# Designing a minibinder for an Asgard Roadblock/LAMTOR2 protein

The binder covers parts of two helices, their neighbouring loops and a strand on a Roadblock/LAMTOR2 domain-containing protein from the Asgard group. This surface has acidic, hydrophobic and basic patches. All structures and binding effects here are computed, not measured, and may be mistaken.

Target sequence: MAESPEMKQRMYQVLREIGEFTDLEALAVVNREGMKVSVFAKRGSDPDLLSAISAAILSTGERAVSMNEHGQLLEVIIRGEKGFTILTSAGDHIIIGASLELNSMGLTIRVLRKYAVKIQEVICGDCDEIGPISLD

Starting binder, with three helices and 65 residues: SRTRETRRLLARSGDKELAEAFKAYRKRQDELGNMGPNKLSDKELAEFRKIVDRLERTMERVKAQ

Folding the sequences together gives this model.
Amino acid sequence: MAESPEMKQRMYQVLREIGEFTDLEALAVVNREGMKVSVFAKRGSDPDLLSAISAAILSTGERAVSMNEHGQLLEVIIRGEKGFTILTSAGDHIIIGASLELNSMGLTIRVLRKYAVKIQEVICGDCDEIGPISLD
Amino acid sequence: SRTRETRRLLARSGDKELAEAFKAYRKRQDELGNMGPNKLSDKELAEFRKIVDRLERTMERVKAQ
Repeated sequence: MAESPEMKQRMYQVLREIGEFTDLEALAVVNREGMKVSVFAKRGSDPDLLSAISAAILSTGERAVSMNEHGQLLEVIIRGEKGFTILTSAGDHIIIGASLELNSMGLTIRVLRKYAVKIQEVICGDCDEIGPISLD
Repeated sequence: SRTRETRRLLARSGDKELAEAFKAYRKRQDELGNMGPNKLSDKELAEFRKIVDRLERTMERVKAQ
């Protein structure tokens, strides 16, 4: 499905909403091949490297939860001493959020999980239903 | 980040209303973050939006000083 100007506008608004509820410094949506769909970043970073690293990490996490029978992967949390990066599964896409405010990590996880549903809706173009997913 | 900007404005101004709005924001941010795997409801998000709006409005007032 080709991306339209209308889809890109809706995606930008979703990312702005996420930013309103979080202390993220960088926020992006990429597909599972690591190609960016939309980016909202305040810091210079290598978008291709971040996207490729995120896709590989999420794929490995999916294998891990499957091997251990933990169900469907919801997110991967990469917590460092001074910040965090969260990779949230959104169907065929990945939401990437990074912050230097460690105390915001818990809420950020919940916001990204909630908005994973909305991002899938935007990509589908108001599909009648987001497929059976583990968000419940 | 909102948190970093708020801290900068507080250090510059010492504004009491900003301090109270920031405290409410951080308290609710922490509460919502510690609710485990439960979904973040539309009601919880709407209530948090009011806290964020208060903080943002107060930050803008302090910036204008």

Each round makes substitutions in the current lead, initially the starting binder. They carry forward only if the variant is predicted to be better.

## Round 1: D42R/L45Y

Q: In binder helix 3, D42 forms a salt bridge with target K114, and L45 rests on target F21 and K114. Is D42R/L45Y worth keeping for binding?

A: No, predicted binding declines. R42 finds no lasting partner, and Y45 keeps only F21. Placing a positive charge beside the target's lysine may hurt, though either substitution could be responsible.

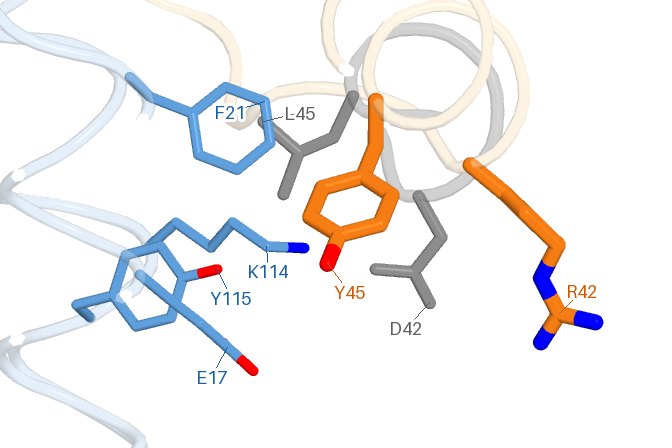
Binder D42R/L45Y near target F21, K114 and Y115, with old side chains gray, new ones orange and target residues blue. Only one of the repeated predictions is pictured each time, with dashes for its possible hydrogen bonds; some don't hold up in repeat predictions, and the text doesn't count them.

## Round 2: R4E/R7E/L40I/R49K

Q: Binder R4 grazes target E101, while R7 pairs with it. The binder's loop residue L40 lies against target R110, V111 and K114, and its R49 meets target E20 and F21. Does R4E/R7E/L40I/R49K confer improved recognition?

A: No, predicted recognition is essentially unaffected. I40 and K49 keep those partners, as suits conservative substitutions. E7 loses the salt bridge and E4 sits near a like charge, so these charges seem dispensable or their loss is offset.

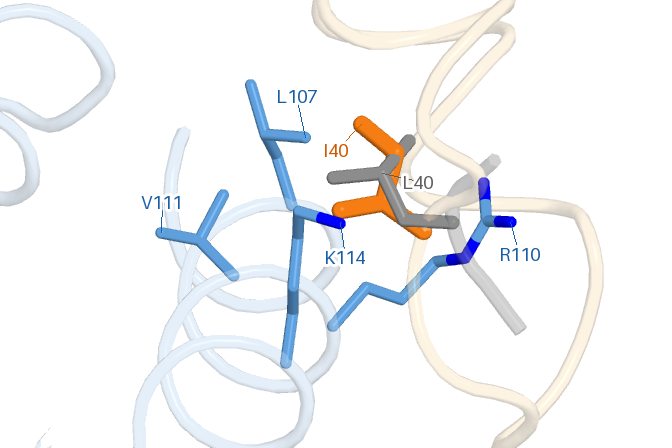
Binder L40I beside target L107, R110, V111 and K114.

## Round 3: S1N/Q29P/L45A/F48H

Q: Binder S1 contacts target D23 and E25. Q29, in binder helix 2, hydrogen-bonds to target D23 and touches S104 and L107. Binder L45 and F48 cover target F21. Judge S1N/Q29P/L45A/F48H: does binding drop?

A: Yes, predicted binding drops sharply, and the binder cannot be placed reliably. Proline may disrupt the helix, while alanine and histidine offer less hydrophobic cover, but these effects cannot be separated.

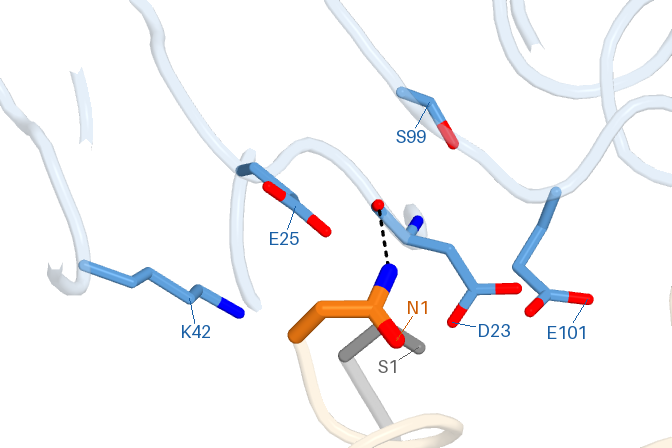
Binder S1N near target D23, E25 and E101.

## Round 4: R2L/Q29Y

Q: Binder R2 hydrogen-bonds to target D23 and the backbone of E20, while binder Q29 reaches target D23, S104 and L107. Is R2L/Q29Y a poorer binder than the current lead?

A: Yes, it is predicted to be poorer, and its placement is uncertain. A rigid ring may fit badly where glutamine sat, although R2L could also contribute.

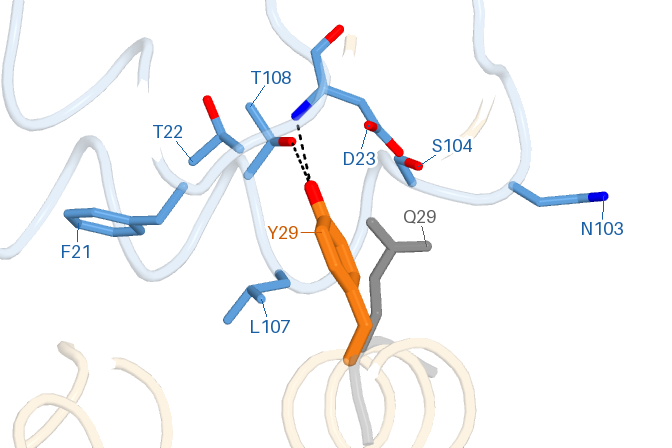
Binder Q29Y near target D23, S104 and L107.

## Round 5: L45Y

Q: Binder L45 sits against target F21 and K114. Does L45Y alone raise, lower or preserve binding?

A: It lowers predicted binding. Y45 keeps both partners and adds a hydrogen bond to target Y115. As in round 1, however, binder M35 leaves target R110 and binder L40 leaves target V111. The larger ring may unsettle the adjoining loop.

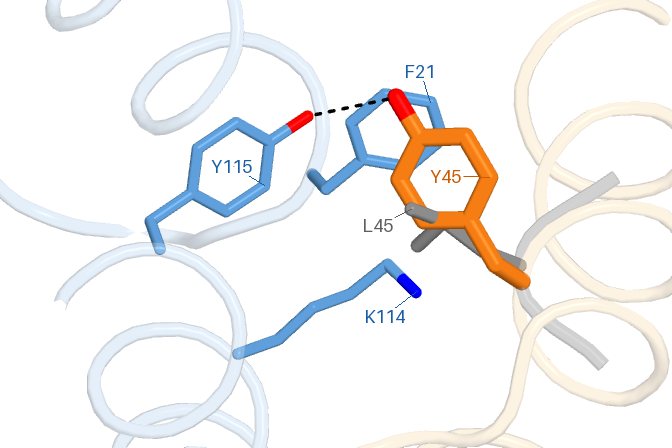
Binder L45Y beside target F21, K114 and Y115.

## Round 6: K39D/L45M

Q: The backbone of binder loop residue K39 hydrogen-bonds to target R110, and binder L45 touches target F21 and K114. Would K39D/L45M be worth adopting?

A: Not especially; predicted binding barely changes. D39 only brushes target R110 and R113, despite its complementary charge. M45 keeps leucine's partners and reaches target Y115, suggesting that a flexible hydrophobic chain fits here.

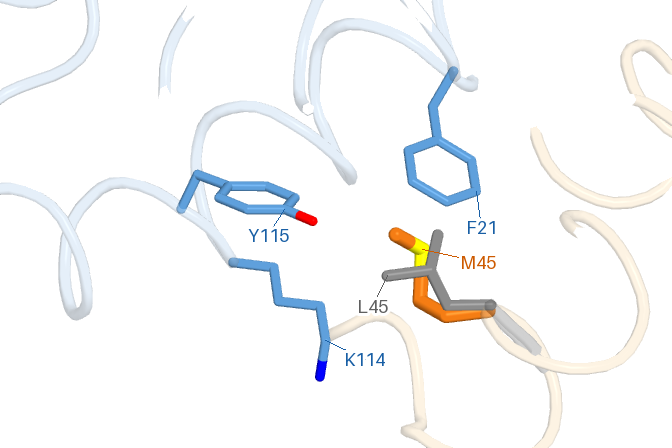
Binder L45M beside target F21, K114 and Y115.

## Round 7: G33H/N38S

Q: G33, in binder helix 2, lightly touches target G106 and L107. The backbone of binder N38 hydrogen-bonds to target R110. Does G33H/N38S improve recognition?

A: No, predicted recognition worsens greatly, with no dependable binding arrangement. Histidine may crowd the target helix where glycine left room, or serine may alter the loop's shape.

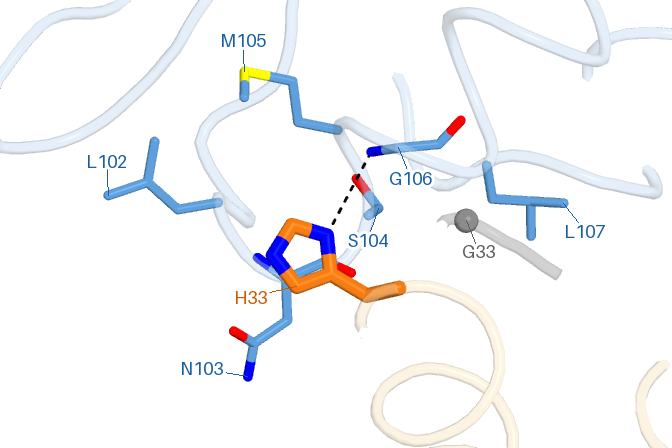
Binder G33H near target N103, G106 and L107.

## Round 8: L40Y

Q: Binder L40 nestles among target R110, V111 and K114, with its backbone hydrogen-bonded to K114. Judge L40Y: does binding drop?

A: Yes, it drops in the prediction, and the binder's position becomes unclear. Since isoleucine was accommodated in round 2, this spot probably suits a compact aliphatic chain better than a bulky ring.

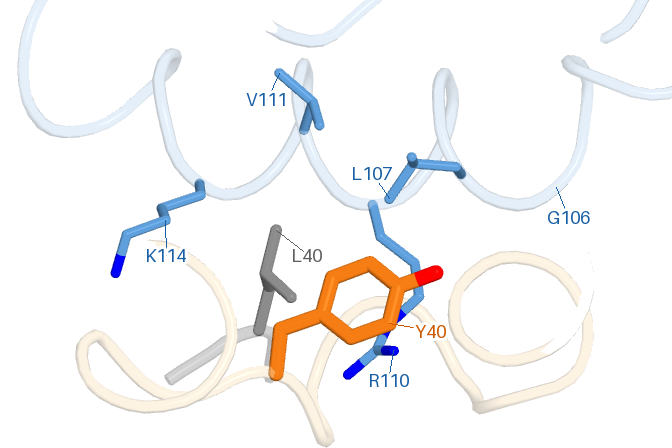
Binder L40Y, laid onto the earlier design's pose, near target R110, V111 and K114.

## Round 9: Q29R

Q: Binder Q29 hydrogen-bonds to target D23 and lies against S104 and L107. Is Q29R a poorer binder than the current lead?

A: No, it is predicted to be better and becomes the current lead. R29 lies along target N103, S104 and L107. Target D23 loses its hydrogen bonds to binder positions 25 and 29 but gains one from S1. Arginine's reach and positive charge plausibly suit this spot beside the acidic patch, although no salt bridge appears in this model.

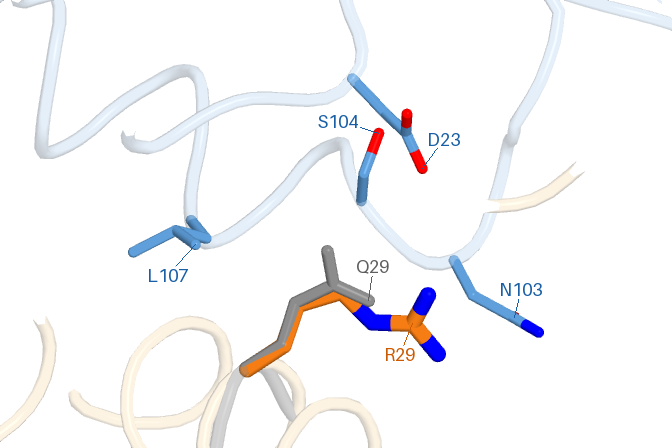
Binder Q29R near target D23, N103, S104 and L107.

## Round 10: L32F/K39H

Q: L32, in binder helix 2, touches target L107, and the backbones of binder L32 and K39 both hydrogen-bond to target R110. Does L32F/K39H raise, lower or preserve binding?

A: It lowers predicted binding. F32 retains leucine's contacts, while H39 merely skims target R113. Farther away, binder S1 and T3 lose hydrogen bonds to target D23, and binder R7 loses target E101. The local contacts do not clearly explain the decline.

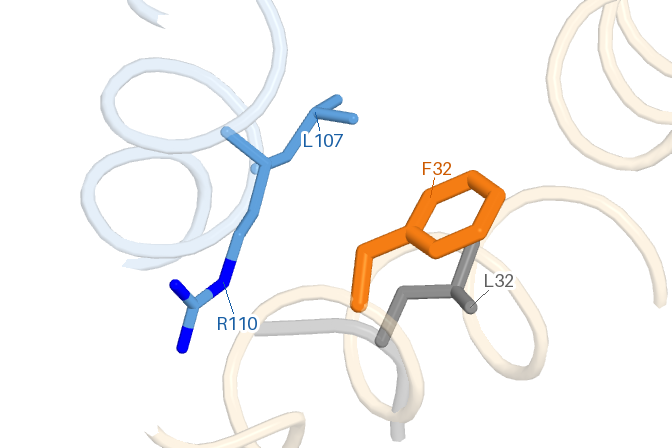
Binder L32F beside target L107 and R110.

## Round 11: R2S/L32E

Q: Binder R2 hydrogen-bonds to target E20 and D23, and binder L32 contacts target L107 and R110. Would R2S/L32E be worth keeping?

A: No, predicted binding declines steeply, and no trustworthy pose emerges. A carboxylate against the target's leucine is a plausible cost, but R2S cannot be excluded.

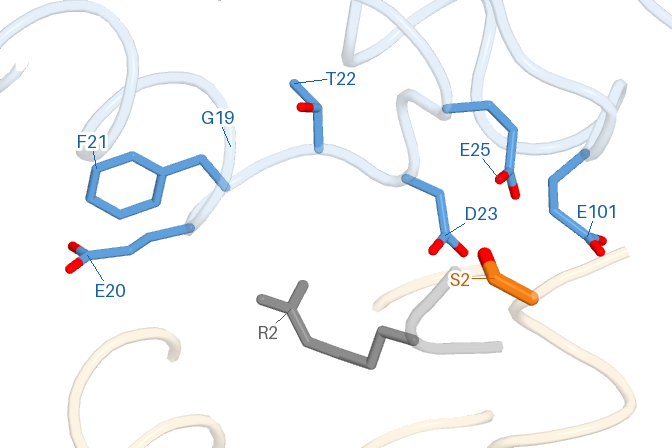
Binder R2S, laid onto the earlier design's pose, near target E20, T22 and D23.

## Round 12: V52A/E56R

Q: In binder helix 3, V52 just grazes target E20, and E56 has no consistent partner. Does V52A/E56R confer improved recognition?

A: Yes, predicted recognition improves, making this the current lead. The binder shifts and its S1 settles against target E25, yet A52 still only grazes E20 and R56 has no stable contact. Contacts explain little here, though replacing an acid with a base may suit the nearby acidic surface.

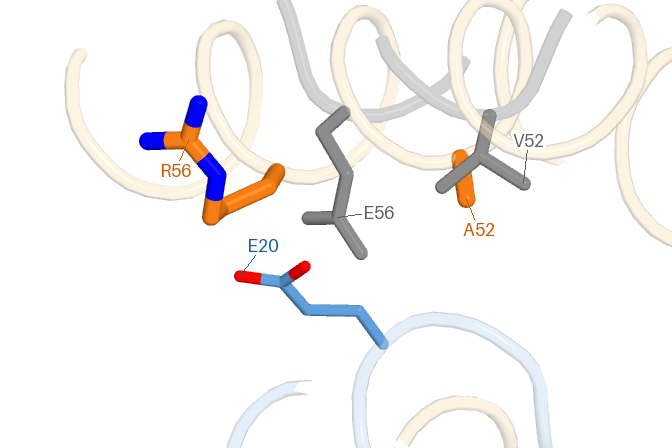
Binder V52A/E56R near target E20.

## Round 13: D30N/K43E

Q: D30, in binder helix 2, rests against target N103, while K43, in helix 3, makes no regular contact. Judge D30N/K43E: does binding drop?

A: Yes, predicted binding drops. N30 scarcely reaches N103, and E43 remains unengaged. The binder shifts, bringing R29 against target N103 and L107 but pulling S1 and R4 off target E25. That loss may matter, though its cause is unclear.

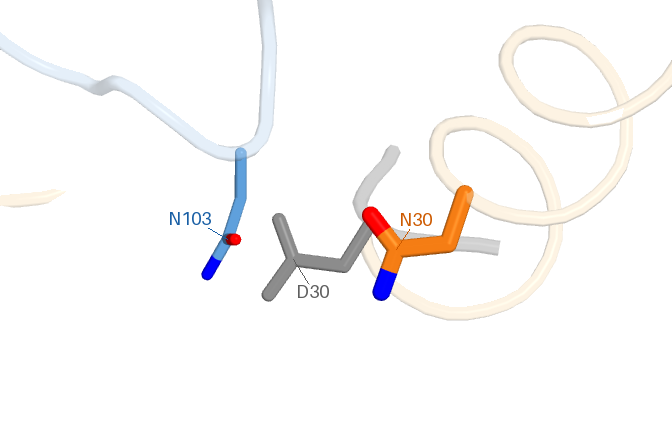
Binder D30N beside target N103.

## Round 14: E5A/L40Y/F48K/A52L

Q: Binder E5 lies near the like charge of target D136, and binder L40 contacts target R110. Binder F48 covers target F21 and L107, while A52 brushes target E20. Is E5A/L40Y/F48K/A52L poorer than the current lead?

A: Yes, it is predicted to be much poorer, with no reliable placement. L40Y was already unfavorable alone, and F48K may add a penalty by putting charge on the hydrophobic patch.

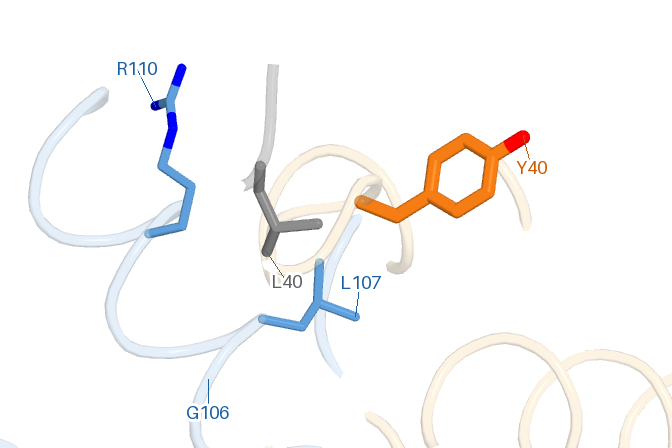
Binder L40Y, laid onto the earlier design's pose, near target G106, L107 and R110.

## Round 15: Y25H/R29N

Q: In the current lead, Y25 of helix 2 hydrogen-bonds to target D23, and R29 now forms salt bridges with target D23 and E101. Does Y25H/R29N raise, lower or preserve binding?

A: It lowers predicted binding greatly. H25 has no steady partner, and N29 touches only target L107. The binder shifts, and its R26 pairs with D23 instead. Both replacements are probably too short to maintain the original polar network.

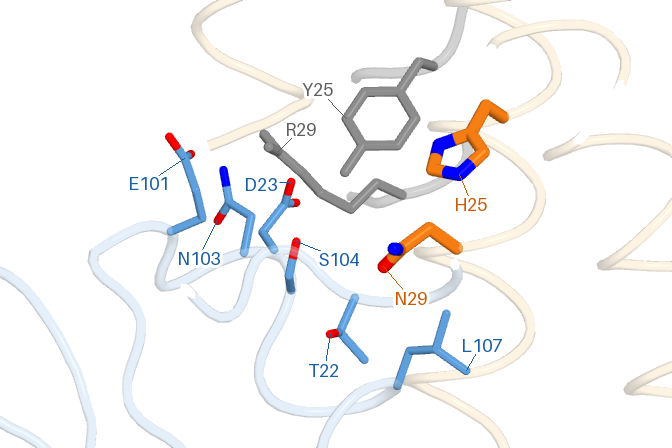
Binder Y25H/R29N near target D23, E101 and L107.

## Round 16: R2K/R4K/R29F/F48Q

Q: Binder R2 hydrogen-bonds to target E20 and D23, R4 pairs with target E25, and R29 pairs with target D23 and E101. Binder F48 covers target F21 and L107. Would R2K/R4K/R29F/F48Q be worth adopting?

A: No, predicted binding declines severely, and the pose is unresolved. Removing the charge at 29 and the aromatic ring at 48 plausibly mismatches both patches, though no substitution is isolated.

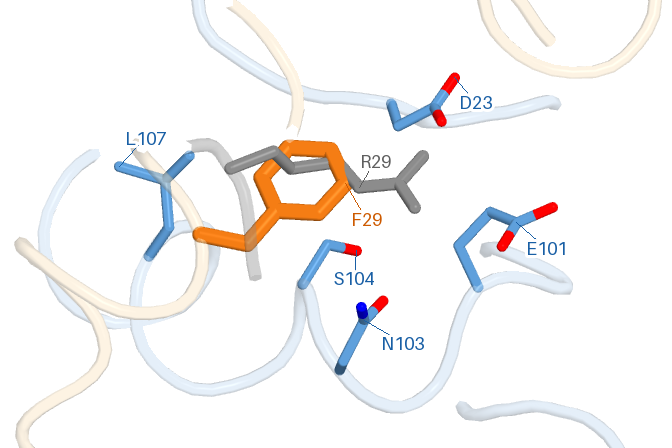
Binder R29F near target D23, E101 and L107.

## Round 17: R2I/T3S/D30N/K43E

Q: Binder R2 hydrogen-bonds to target E20 and D23, and binder T3 contacts target D23 and E101. Binder D30 touches target N103, while K43 has no regular partner. Does R2I/T3S/D30N/K43E improve recognition?

A: Yes, predicted recognition improves greatly, and all four substitutions carry forward. The binder shifts, and the backbones of its I2 and S1 hydrogen-bond to those of target T22 and L24, respectively. S3 keeps threonine's contacts, binder E5 pairs with target K42, and N30 and E43 remain peripheral. Because D30N/K43E alone was unfavorable, the gain probably depends on R2I, T3S or both, perhaps through this backbone pairing.

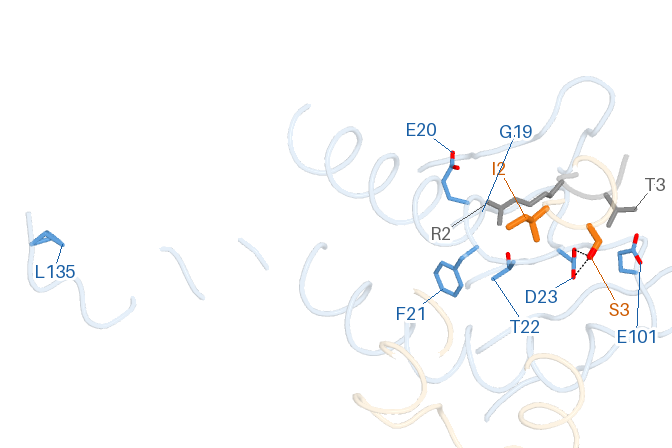
Binder R2I/T3S near target T22, D23 and E101.

## What this target favors

The best design carries R2I/T3S/Q29R/D30N/K43E/V52A/E56R. It is predicted to bind far better than the start, with a confidently modelled interface.

Final sequence: SISRETRRLLARSGDKELAEAFKAYRKRRNELGNMGPNKLSDEELAEFRKIADRLRRTMERVKAQ

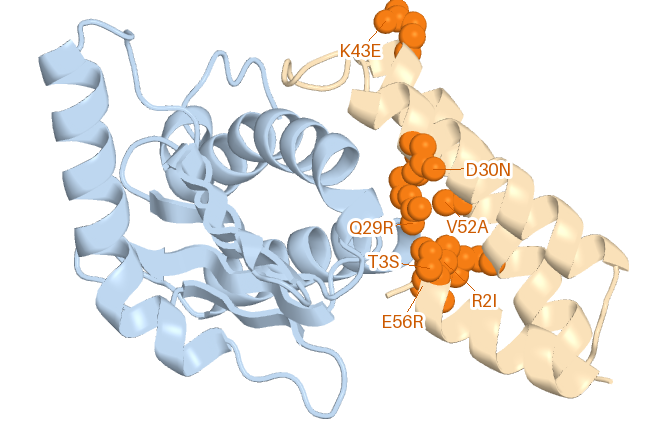
The final complex, with the target pale blue, the binder pale orange and side chains that differ from the start as orange spheres.

At the acidic patch, the predictions favor a binder N-terminus whose backbone pairs with target T22 and L24, with isoleucine at 2 and serine at 3 in the best design. Binder Y25 and R29 provide long side chains that reach target D23. Q29R is the only gain traced to a single substitution.

In the centre, they favor hydrophobic binder residues at 32, 40, 45 and 48 over target F21, L107 and V111. Variants with isoleucine at 40 or methionine at 45 hold steady. Along the basic side, binder D42 and E44 pair with target K114 and R110, and the loop's backbone hydrogen-bonds to R110 and R113.

The predictions argue against tyrosine at binder 40 or 45. More tentatively, since these substitutions came in groups, they disfavor polar or charged residues at 32 and 48, added bulk at 33, and proline, asparagine or an aromatic ring at 29.